Editing an antibody Fv against a receiver domain protein

The starting design was an antibody Fv, the paired variable domains of a heavy chain (HC) and a light chain (LC), set against a cyclic-phosphate processing Receiver domain-containing protein. Its HC lay across the target's strands and neighboring loops, while its LC reached a helix near the C-terminus. Every binding outcome here came from a prediction, and the structures too were computed rather than measured.

Target sequence: MSYDMFLDDERLPPTNRPGKPERDWVIVRSYQQAVDYIEENGFPRFISFDHDLGEAKETGYDFAKWLISQDIDKMWMPEDFDFYVHSQNPIGKLNIEKAFESYFNYLEMQSEKL

Starting design: VH: QVQLQESGPGLVKPSETLSLTCTVSGGSVLTYDHYWGWIRQPPGKGLEWIGSINDYERAYYNPSLKSRVTISVDTSKNQFSLKMNSMTAADTAVYYCARLERVVLGGGKEKVSRYFQYWGQGTLVTVSS VL: QSALTQPPSVSGAPGQRVAISCTGSSALVGGGLAVHWYQQLPRTAPKLLIYGNSNRPSGVPDRFSGSQSGTSASLVITGLQPEDEADYFCQSHYERTKRAVFGTGTKVTVL

Co-folded model of the target and the binder:
């Protein structure tokens, strides 16, 4: 069963968004909690990322890099995986977005060589 | 039933910015898992996807146009919009808005694709001095 | 750039069968990827004809059918009618990059 993940050290996902059904969010509060949940329950269909995760060393960008490394090894990511970066940190947001963009472009180019 | 209607200027001067709006009725522009797209067709030629925007307002663009295109949503008016900078004669085309639908092929962890279920009527944009 | 190739034109007499190919790389057509088809009558917007290789939306006659094999997809029109004279486009979608790609288009002429 697919699920959506919300990574934030403090905040809750928005509710009652205009024109949208409420998501069944799995809320994780740290890098390690996110990793542990995915290793136990599989790769989510959708992730909303924060970047700054309180006083922890690992960031949302570190988590994005971990996700990509897992997909390189396991081809685990759902094909329709998508994401949003809700972080107010513009550098962190850009880094996460570019990491996935670069990876997905790489995957597309690899499939075209066949 | 969902209906889409393009609106905006039919004439744009070279180097200026095109601004088009698609008004959605019979549904919400932020409906879960629905994407909204812009497609253009130069006279007598084929269809070219410009970009799409998802239900989280993340936009995706044709790489050939990405540097000069912005797609956005105005939820208060139930609209989504296209801005395209630095217009040239080569950008003369009929511009369509459309809603993308999702389909899953096979069972289990199968392939996912998207197609354009509902289209606006199209609006001709001419780039001329 | 389009990487989905269609014949520029096909023709047939009323009542006959025509087939339109849509050929691309395995990233666009092969491997269980979906191809979708649109009919564009003169001076009108495209209309969805087939989605997910072979599904007909409500209101599309069963004389239109789609299939996919290898790196090629096909739209078949049986019992060709004068109103089928139109342009036909295939379309694929890269789900990971969310990129949509349209075929080069085929004009169907009814003789």
């Amino acid at each position: 069963m697919s699920y959506d993940m919300f990574l934030d050290d403090e905040r809750l996902p928005p509710t009652n968004r205009p024109g949208k059904p409420e998501r069944d969010w799995v809320i994780v509060r740290s890098y390690q909690q996110a990793v542990d949940y995915i290793e136990e329950n599989g790769f989510p269909r959708f992730i909303s990322f924060d970047h700054d995760l309180g006083e922890a060393k690992e960031t949302g960008y570190d988590f994005a890099k971990w996700l990509i490394s897992q997909d390189i090894d396991k081809m685990w990511m759902p094909e329709d995986f998508d994401f949003y970066v809700h972080s107010q940190n513009p550098i962190g947001k850009l880094n996460i977005e570019k990491a996935f963009e670069s990876y997905f472009n790489y995957l597309e180019m690899q499939s075209e060589k066949l | 039933q969902v209906q889409l209607q393009e609106s905006g200027p039919g004439l744009v001067k070279p180097s200026e910015t095109l601004s088009l709006t698609c008004t959605v009725s019979g549904g919400s522009v932020l409906t879960y898992d629905h994407y909204w797209g812009w497609i253009r067709q130069p006279p007598g030629k084929g269809l070219e996807w410009i970009g799409s925007i998802n239900d989280y307002e993340r936009a995706y663009y044709n790489p050939s146009l990405k540097s000069r295109v912005t797609i956005s949503v105005d939820t208060s008016k139930n609209q989504f919009s296209l801005k395209m900078n630095s217009m040239t004669a080569a950008d003369t085309a009929v511009y369509y808005c459309a809603r993308l639908e999702r389909v899953v092929l096979g069972g289990g962890k199968e392939k996912v694709s998207r197609y354009f279920q509902y289209w606006g009527q199209g609006t001709l944009v001419t780039v001329s001095s | 750039q389009s990487a989905l190739t269609q014949p520029p034109s096909v023709s047939g007499a009323p009542g006959q069968r025509v087939a339109i190919s849509c050929t691309g790389s395995s990233a666009l057509v092969g491997g269980g990827l979906a191809v979708h088809w649109y009919q564009q009558l003169p001076r009108t917007a495209p209309k969805l004809l087939i989605y997910g290789n072979s599904n007909r939306p409500s209101g599309v006659p069963d004389r239109f059918s789609g299939s996919q094999s290898g790196t090629s997809a096909s739209l078949v029109i049986t019992g060709l009618q004068p109103e089928d004279e139109a342009d036909y486009f295939c379309q694929s979608h890269y789900e990971r990059t969310k990129r949509a790609v349209f075929g080069t288009g085929t004009k169907v002429t009814v003789l």

Numbering runs sequentially along each chain, and residues without an HC or LC label belong to the target. At the center of the site, Asp82 took hydrogen bonds from HC Tyr35, HC Asn54 and HC Tyr60. To one side, HC Tyr56 nestled among Arg17, Arg23, Trp25, Phe46 and Tyr84. To the other, the binder's CDR-L3 loop met Phe104, Leu107 and Glu108 on the helix. Each trial edited the best design so far, called the template.

The first trial, HC Asn54Arg + HC Tyr60Thr + LC Lys98Arg, had essentially no effect on predicted binding. All three positions let go of Asp82 and the pose shifted. HC Arg54 formed a salt bridge with Asp80, though close to the like charge of Arg45, and LC Arg98 hydrogen-bonded to the Glu79 backbone. The gains may have offset the losses, and the template stayed as it was.

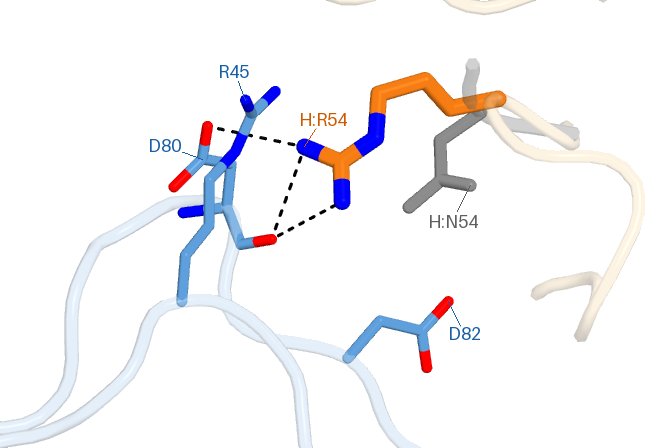
HC Asn54Arg near Arg45, Asp80 and Asp82, with the old binder laid onto the new pose, the old side chain gray, the new one orange and target residues blue. In every panel, a dashed line is a polar contact in that particular model; the discussion ignores those that don't recur across predictions.

Against the template, HC Asp55Ser + HC Lys109Leu + LC Arg96Thr was predicted to give a far poorer binder and was dropped. HC Ser55 lost the aspartate's salt bridge to Arg23. LC Arg96 had hydrogen-bonded to the backbone of Met77 and Pro78 and lain against Met77, Phe104 and Leu107, whereas the short threonine only grazed Glu79 and Phe104. Either loss could have mattered, while HC position 109 made no lasting contact in either form.

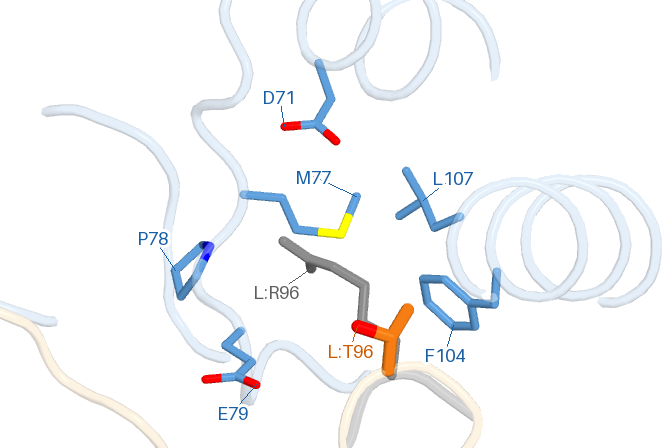
LC Arg96Thr beside Met77, Pro78, Phe104 and Leu107.

For HC Tyr32Asp + HC Tyr56Ile + HC Arg58Ser, the prediction was unfavorable, and the template stood. HC Ile56 kept only Phe46 of the tyrosine's partners, HC Asp32 kept only Pro21, and HC Ser58 gave up a salt bridge to Asp82. The smaller side chains probably left too much of this aromatic and basic patch uncovered.

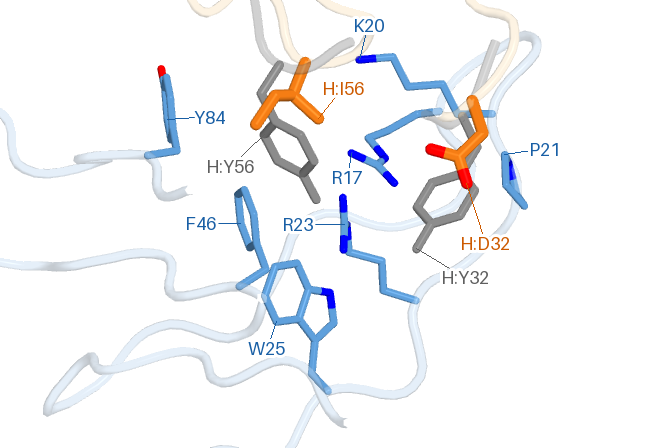
HC Tyr56Ile and HC Tyr32Asp with Pro21, Arg23, Trp25, Phe46 and Tyr84.

Introduced alone, LC Arg96Lys left predicted binding about the same and was not kept. Lysine lost the backbone hydrogen bonds but rested against Met77, Glu79 and Phe104. This suggested that length and positive charge mattered more here than arginine's particular bonds.

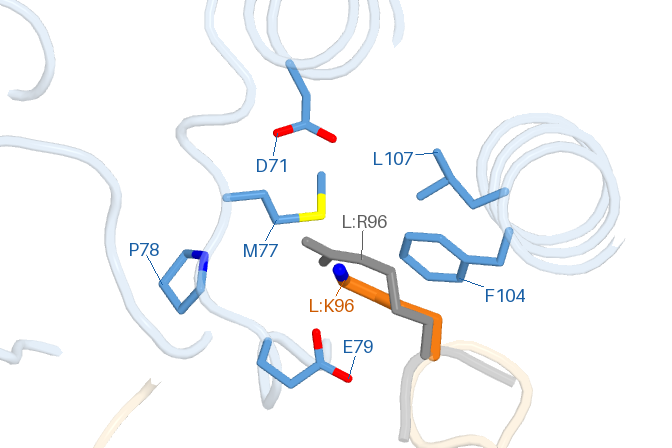
LC Arg96Lys beside Met77, Glu79 and Phe104.

LC Leu28Ile was predicted to leave the binder much as it was, and the template was retained. Leucine had made no stable contact, and its isomer merely brushed Glu112. A salt bridge appearing between HC Glu57 and Lys20 brought no clear benefit.

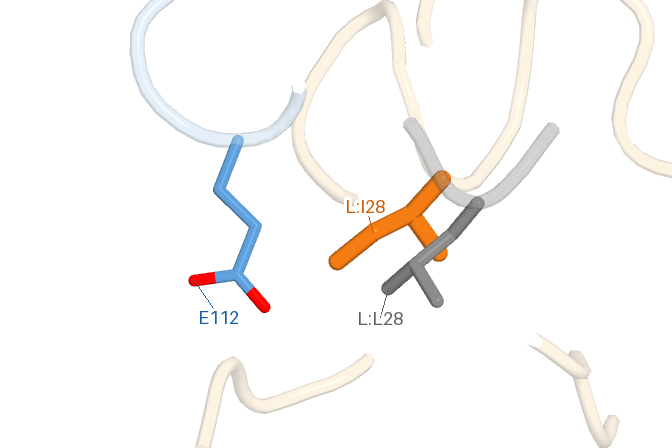
LC Leu28Ile near Glu112.

HC Asp55Trp + LC Arg96Phe + LC Thr97Trp came out as unfavorable for modelled binding and was set aside. LC Phe96 preserved the hydrophobic contacts, but its ring could not donate hydrogen bonds. LC Trp97 traded a hydrogen bond to Glu108 for one to Asn105, and HC Trp55 lost the Arg23 salt bridge. Aromatic bulk apparently did not repay the polar contacts it displaced.

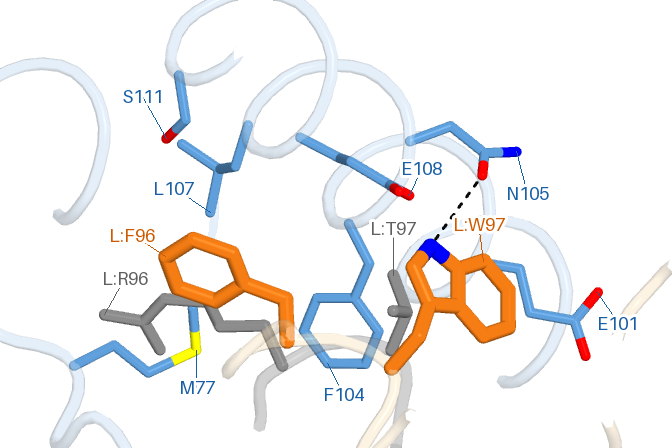
LC Arg96Phe and LC Thr97Trp with Met77, Phe104, Asn105 and Glu108.

When introduced into the template, HC Tyr115Phe made little difference to predicted binding and was not adopted. Neither ring in this CDR-H3 position held on to the target, so the hydroxyl seemed dispensable.

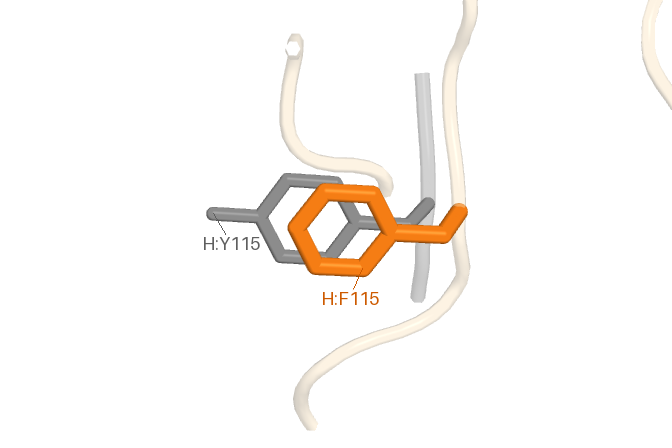
HC Tyr115Phe, with no target residue near enough to draw.

Compared with the template, HC Ser28Ala + HC Tyr56Asn + LC Thr97Ser was expected to bind more poorly and was discarded. HC Asn56 touched Phe46 and hydrogen-bonded to Lys20, but lost the rest of the tyrosine's pocket. LC Ser97 kept its bond to Glu108 while losing the packing against Phe104, and HC position 28 skimmed Gly19 as before. As with isoleucine, removing the ring at HC position 56 was a plausible cause, though not an isolated one.

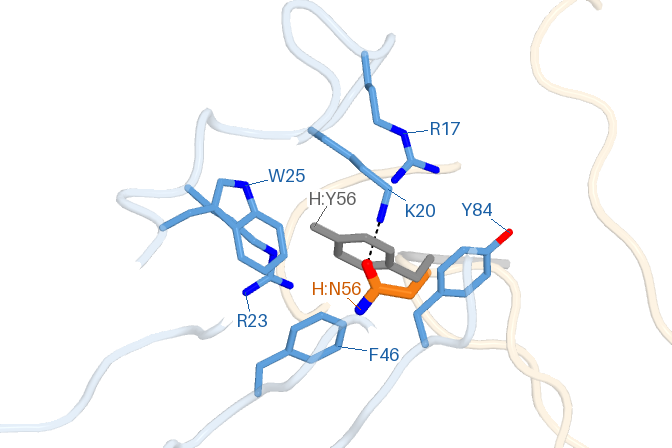
HC Tyr56Asn among Lys20, Arg23, Trp25, Phe46 and Tyr84.

For HC Trp36Leu, the prediction was favorable, and this design became the template. Neither side chain at this CDR-H1 position made a steady contact with the target, so direct contacts did not explain the gain. Elsewhere, framework residue HC Thr75 settled against Gly19 and Lys20, HC Glu57 paired with Lys20, and HC Tyr32 lost its bond to Arg45. The smaller residue may have let the binder's loops sit differently.

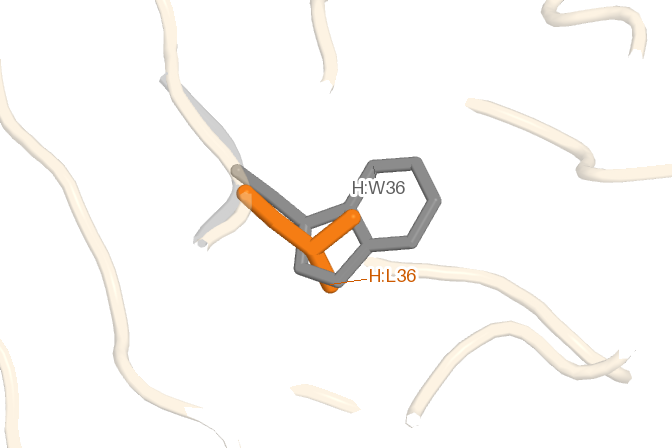
HC Trp36Leu, with no target residue within drawing range.

Introducing HC Tyr35Pro + HC Glu110Ser + LC Arg96Gly impaired predicted binding, so none was kept. HC Pro35 removed a hydrogen bond to Asp82, and LC Gly96 had no side chain to reach the Met77 and Pro78 backbone or cover Leu107. HC position 110 stayed at the fringe. Proline and glycine could also have altered the shape or flexibility of their loops.

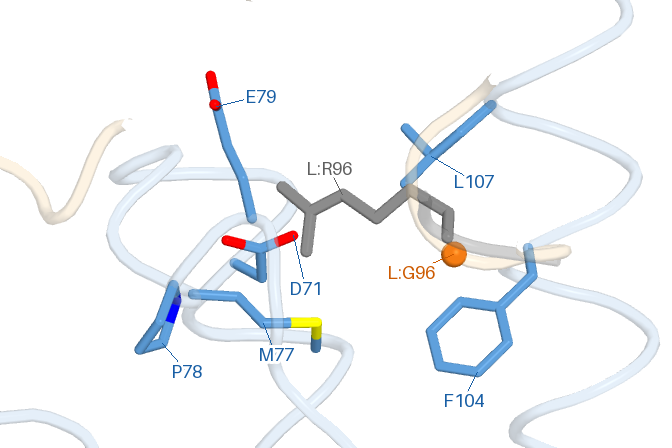
LC Arg96Gly beside Met77, Pro78, Phe104 and Leu107.

Against the template, HC Leu30His was predicted to make a poorer binder and was dropped. Leucine had lightly touched Gly19, Lys20 and Pro21. Histidine pressed against Lys20, while HC Thr75 lost its own contact with that lysine. The two may have competed, although the contacts gave no firm explanation.

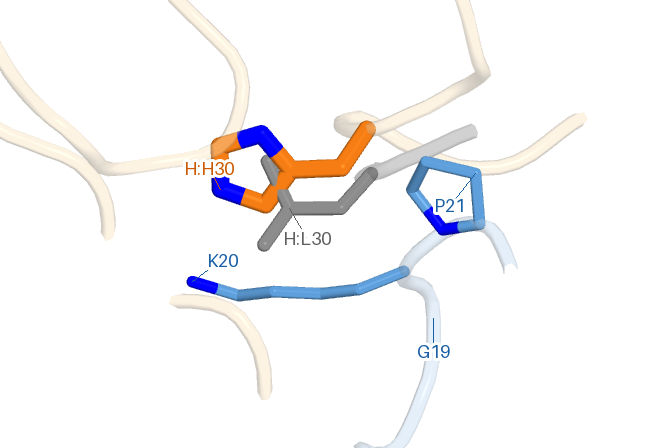
HC Leu30His next to Gly19, Lys20 and Pro21.

HC Asp33Tyr was favorable for computed binding and joined HC Trp36Leu in the template. The aspartate had formed a salt bridge with Arg45. Tyrosine instead lay against Arg45, Phe46 and Asp80 and hydrogen-bonded to the backbones of Arg45 and Asp80, while neighboring HC Tyr32 gained a bond to Asp4. On a patch mixing both charges with an aromatic residue, a neutral ring tipped with a hydroxyl seemed to offer more than an ion pair.

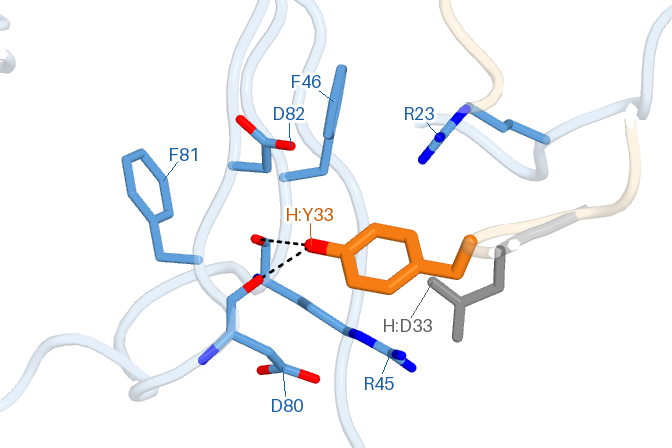
HC Asp33Tyr with Arg45, Phe46, Asp80 and Asp82.

Introduced into this newer template, LC Leu28Ile again had no real effect on predicted binding and was left out. Once more the isoleucine only grazed Glu112, a charged partner with little to offer a hydrocarbon side chain.

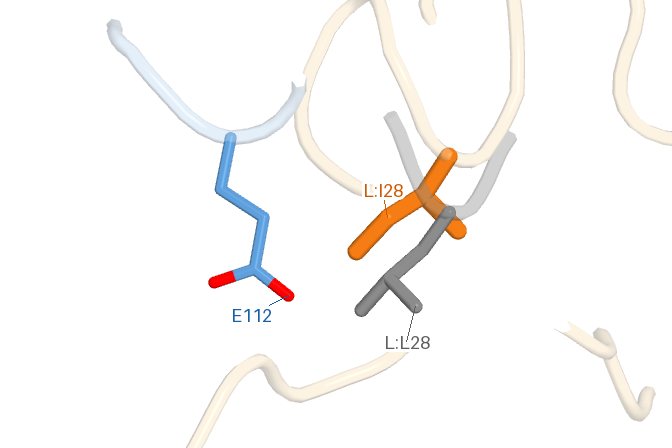
LC Leu28Ile alongside Glu112.

HC Asn54Arg, this time alone, was predicted to leave a far poorer binder and was rejected. Its hydrogen bond to Asp82 became a salt bridge, but the new positive charge sat close to Arg23. The pose shifted, and HC Tyr32 lost its hold on Asp4 and Arg23. Bulk and repulsion probably outweighed the ion pair. In the first trial, with companion edits and a different template, this arginine had reached Asp80 instead, which may be why it was tolerated there.

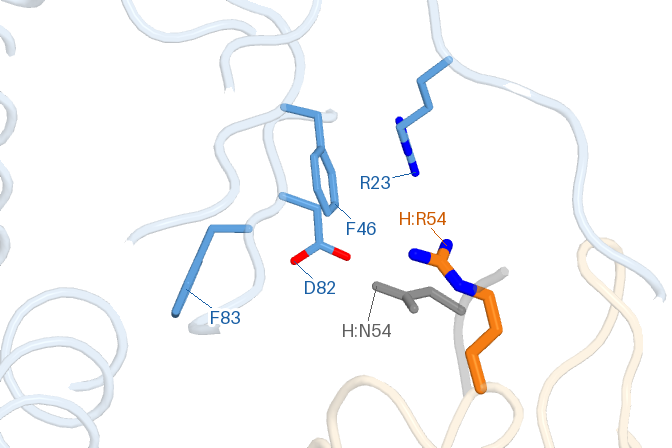
HC Asn54Arg among Arg23, Phe46, Asp82 and Phe83.

For HC Glu110Gln + LC Tyr94Pro + LC Lys98Leu, the prediction was strongly unfavorable, and the template stood. LC Pro94 lost the tyrosine's packing and hydrogen bond at Glu108. LC Leu98 left Asp82 and the Phe81 backbone to lie against acidic Glu79 and Asp80, an unpromising setting for a nonpolar residue. HC Gln110 lost only a glancing contact. The pose also moved and HC Tyr33 came away from Phe46, so the cost probably spread across both chains.

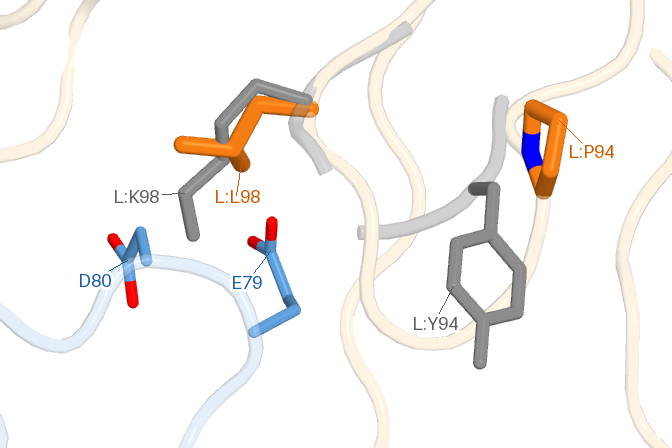
LC Lys98Leu and LC Tyr94Pro with Glu79 and Asp80, the old binder laid onto the new pose.

When introduced together, HC His34Val + HC Lys111Arg + LC Leu33Asn improved predicted binding, and all three entered the template. HC Lys111 had scarcely reached Glu79, whereas arginine, with its broad guanidinium group, lay against it and formed a salt bridge. The other two positions had no stable target contact before or after. Elsewhere, LC Tyr94 gained a hydrogen bond to Ser111 and HC Arg58 lost its salt bridge to Asp82. The Glu79 pairing was the most visible explanation, but it was never tested alone.

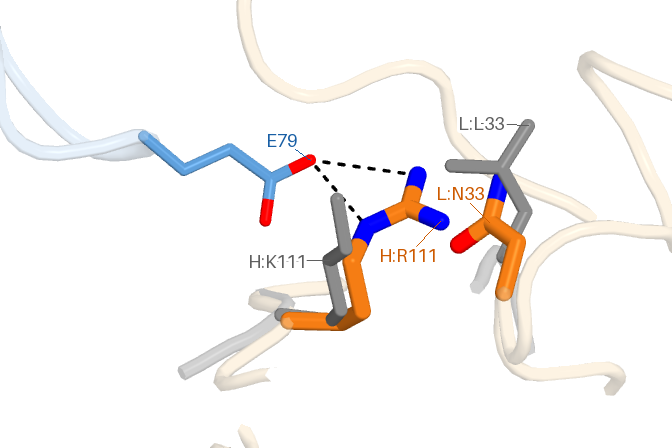
HC Lys111Arg and LC Leu33Asn, shown with Glu79.

Against that template, HC Tyr32Lys + HC Tyr35Ile + HC Tyr60Phe was predicted to give a much poorer binder and was discarded. Neither HC Ile35 nor HC Phe60 had a hydroxyl to offer Asp82, and HC Lys32 left Asp4 and Arg23 for Pro21. The pose shifted, and HC Tyr33 lost its bonds to the target backbone. Together, the three tyrosines had probably helped hold the HC in register.

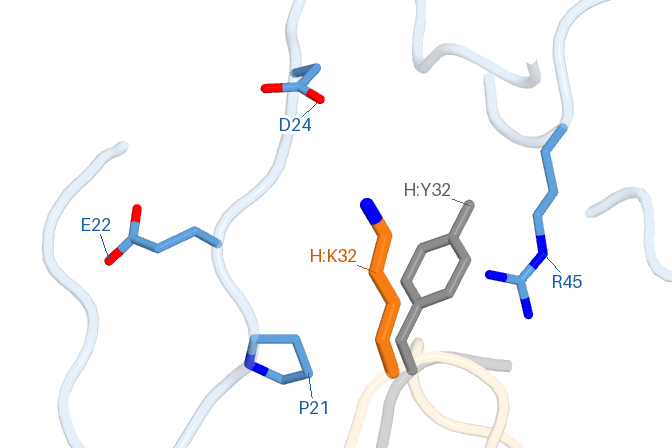
HC Tyr32Lys near Pro21, Glu22, Asp24 and Arg45, the old binder laid onto the new pose.

The best design overall carried HC Asp33Tyr + HC His34Val + HC Trp36Leu + HC Lys111Arg + LC Leu33Asn. It was predicted to bind far better than the starting design, and its interface was modelled with confidence.

Final design: VH: QVQLQESGPGLVKPSETLSLTCTVSGGSVLTYYVYLGWIRQPPGKGLEWIGSINDYERAYYNPSLKSRVTISVDTSKNQFSLKMNSMTAADTAVYYCARLERVVLGGGKERVSRYFQYWGQGTLVTVSS VL: QSALTQPPSVSGAPGQRVAISCTGSSALVGGGNAVHWYQQLPRTAPKLLIYGNSNRPSGVPDRFSGSQSGTSASLVITGLQPEDEADYFCQSHYERTKRAVFGTGTKVTVL

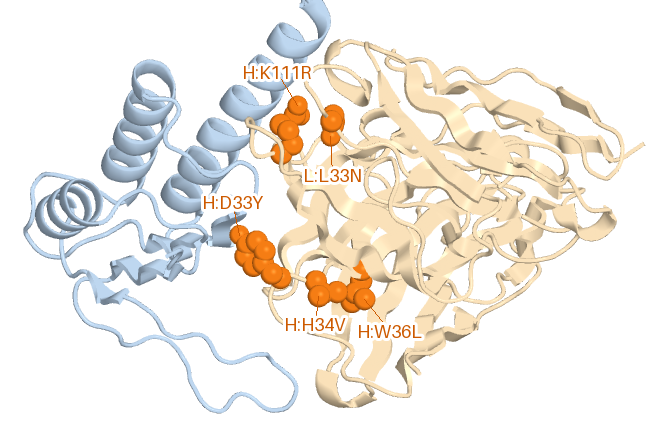
The whole final complex, with the target pale blue, the binder pale orange and side chains that differ from the start as orange spheres.

For this target, the predictions favored a tyrosine-rich HC surface that could both pack and hydrogen-bond. The cleanest evidence was for HC Tyr33 against Arg45, Phe46 and Asp80. Combined edits also pointed to HC Tyr56 in the pocket around Trp25, Phe46 and Tyr84, to HC Tyr32 beside Arg23, and to neutral donors around Asp82, supplied by HC Tyr35, HC Asn54 and HC Tyr60. Away from direct contact, leucine was preferred to tryptophan at HC position 36.

Around that core, the favored designs matched the local charge, with HC Asp55 facing Arg23 and HC Arg111 facing Glu79. Toward the helix they kept a long, basic side chain at LC position 96, with LC Tyr94 and LC Thr97 at Glu108. The predictions went against histidine at HC position 30 and a lone arginine edit at HC position 54. They also generally disfavored combinations that shrank the contacting tyrosines or put proline, glycine or extra aromatic bulk into CDR-L3. A salt bridge was no guarantee by itself, since predicted binding rose when one gave way to a well-fitted ring and fell sharply when one was gained beside a like charge.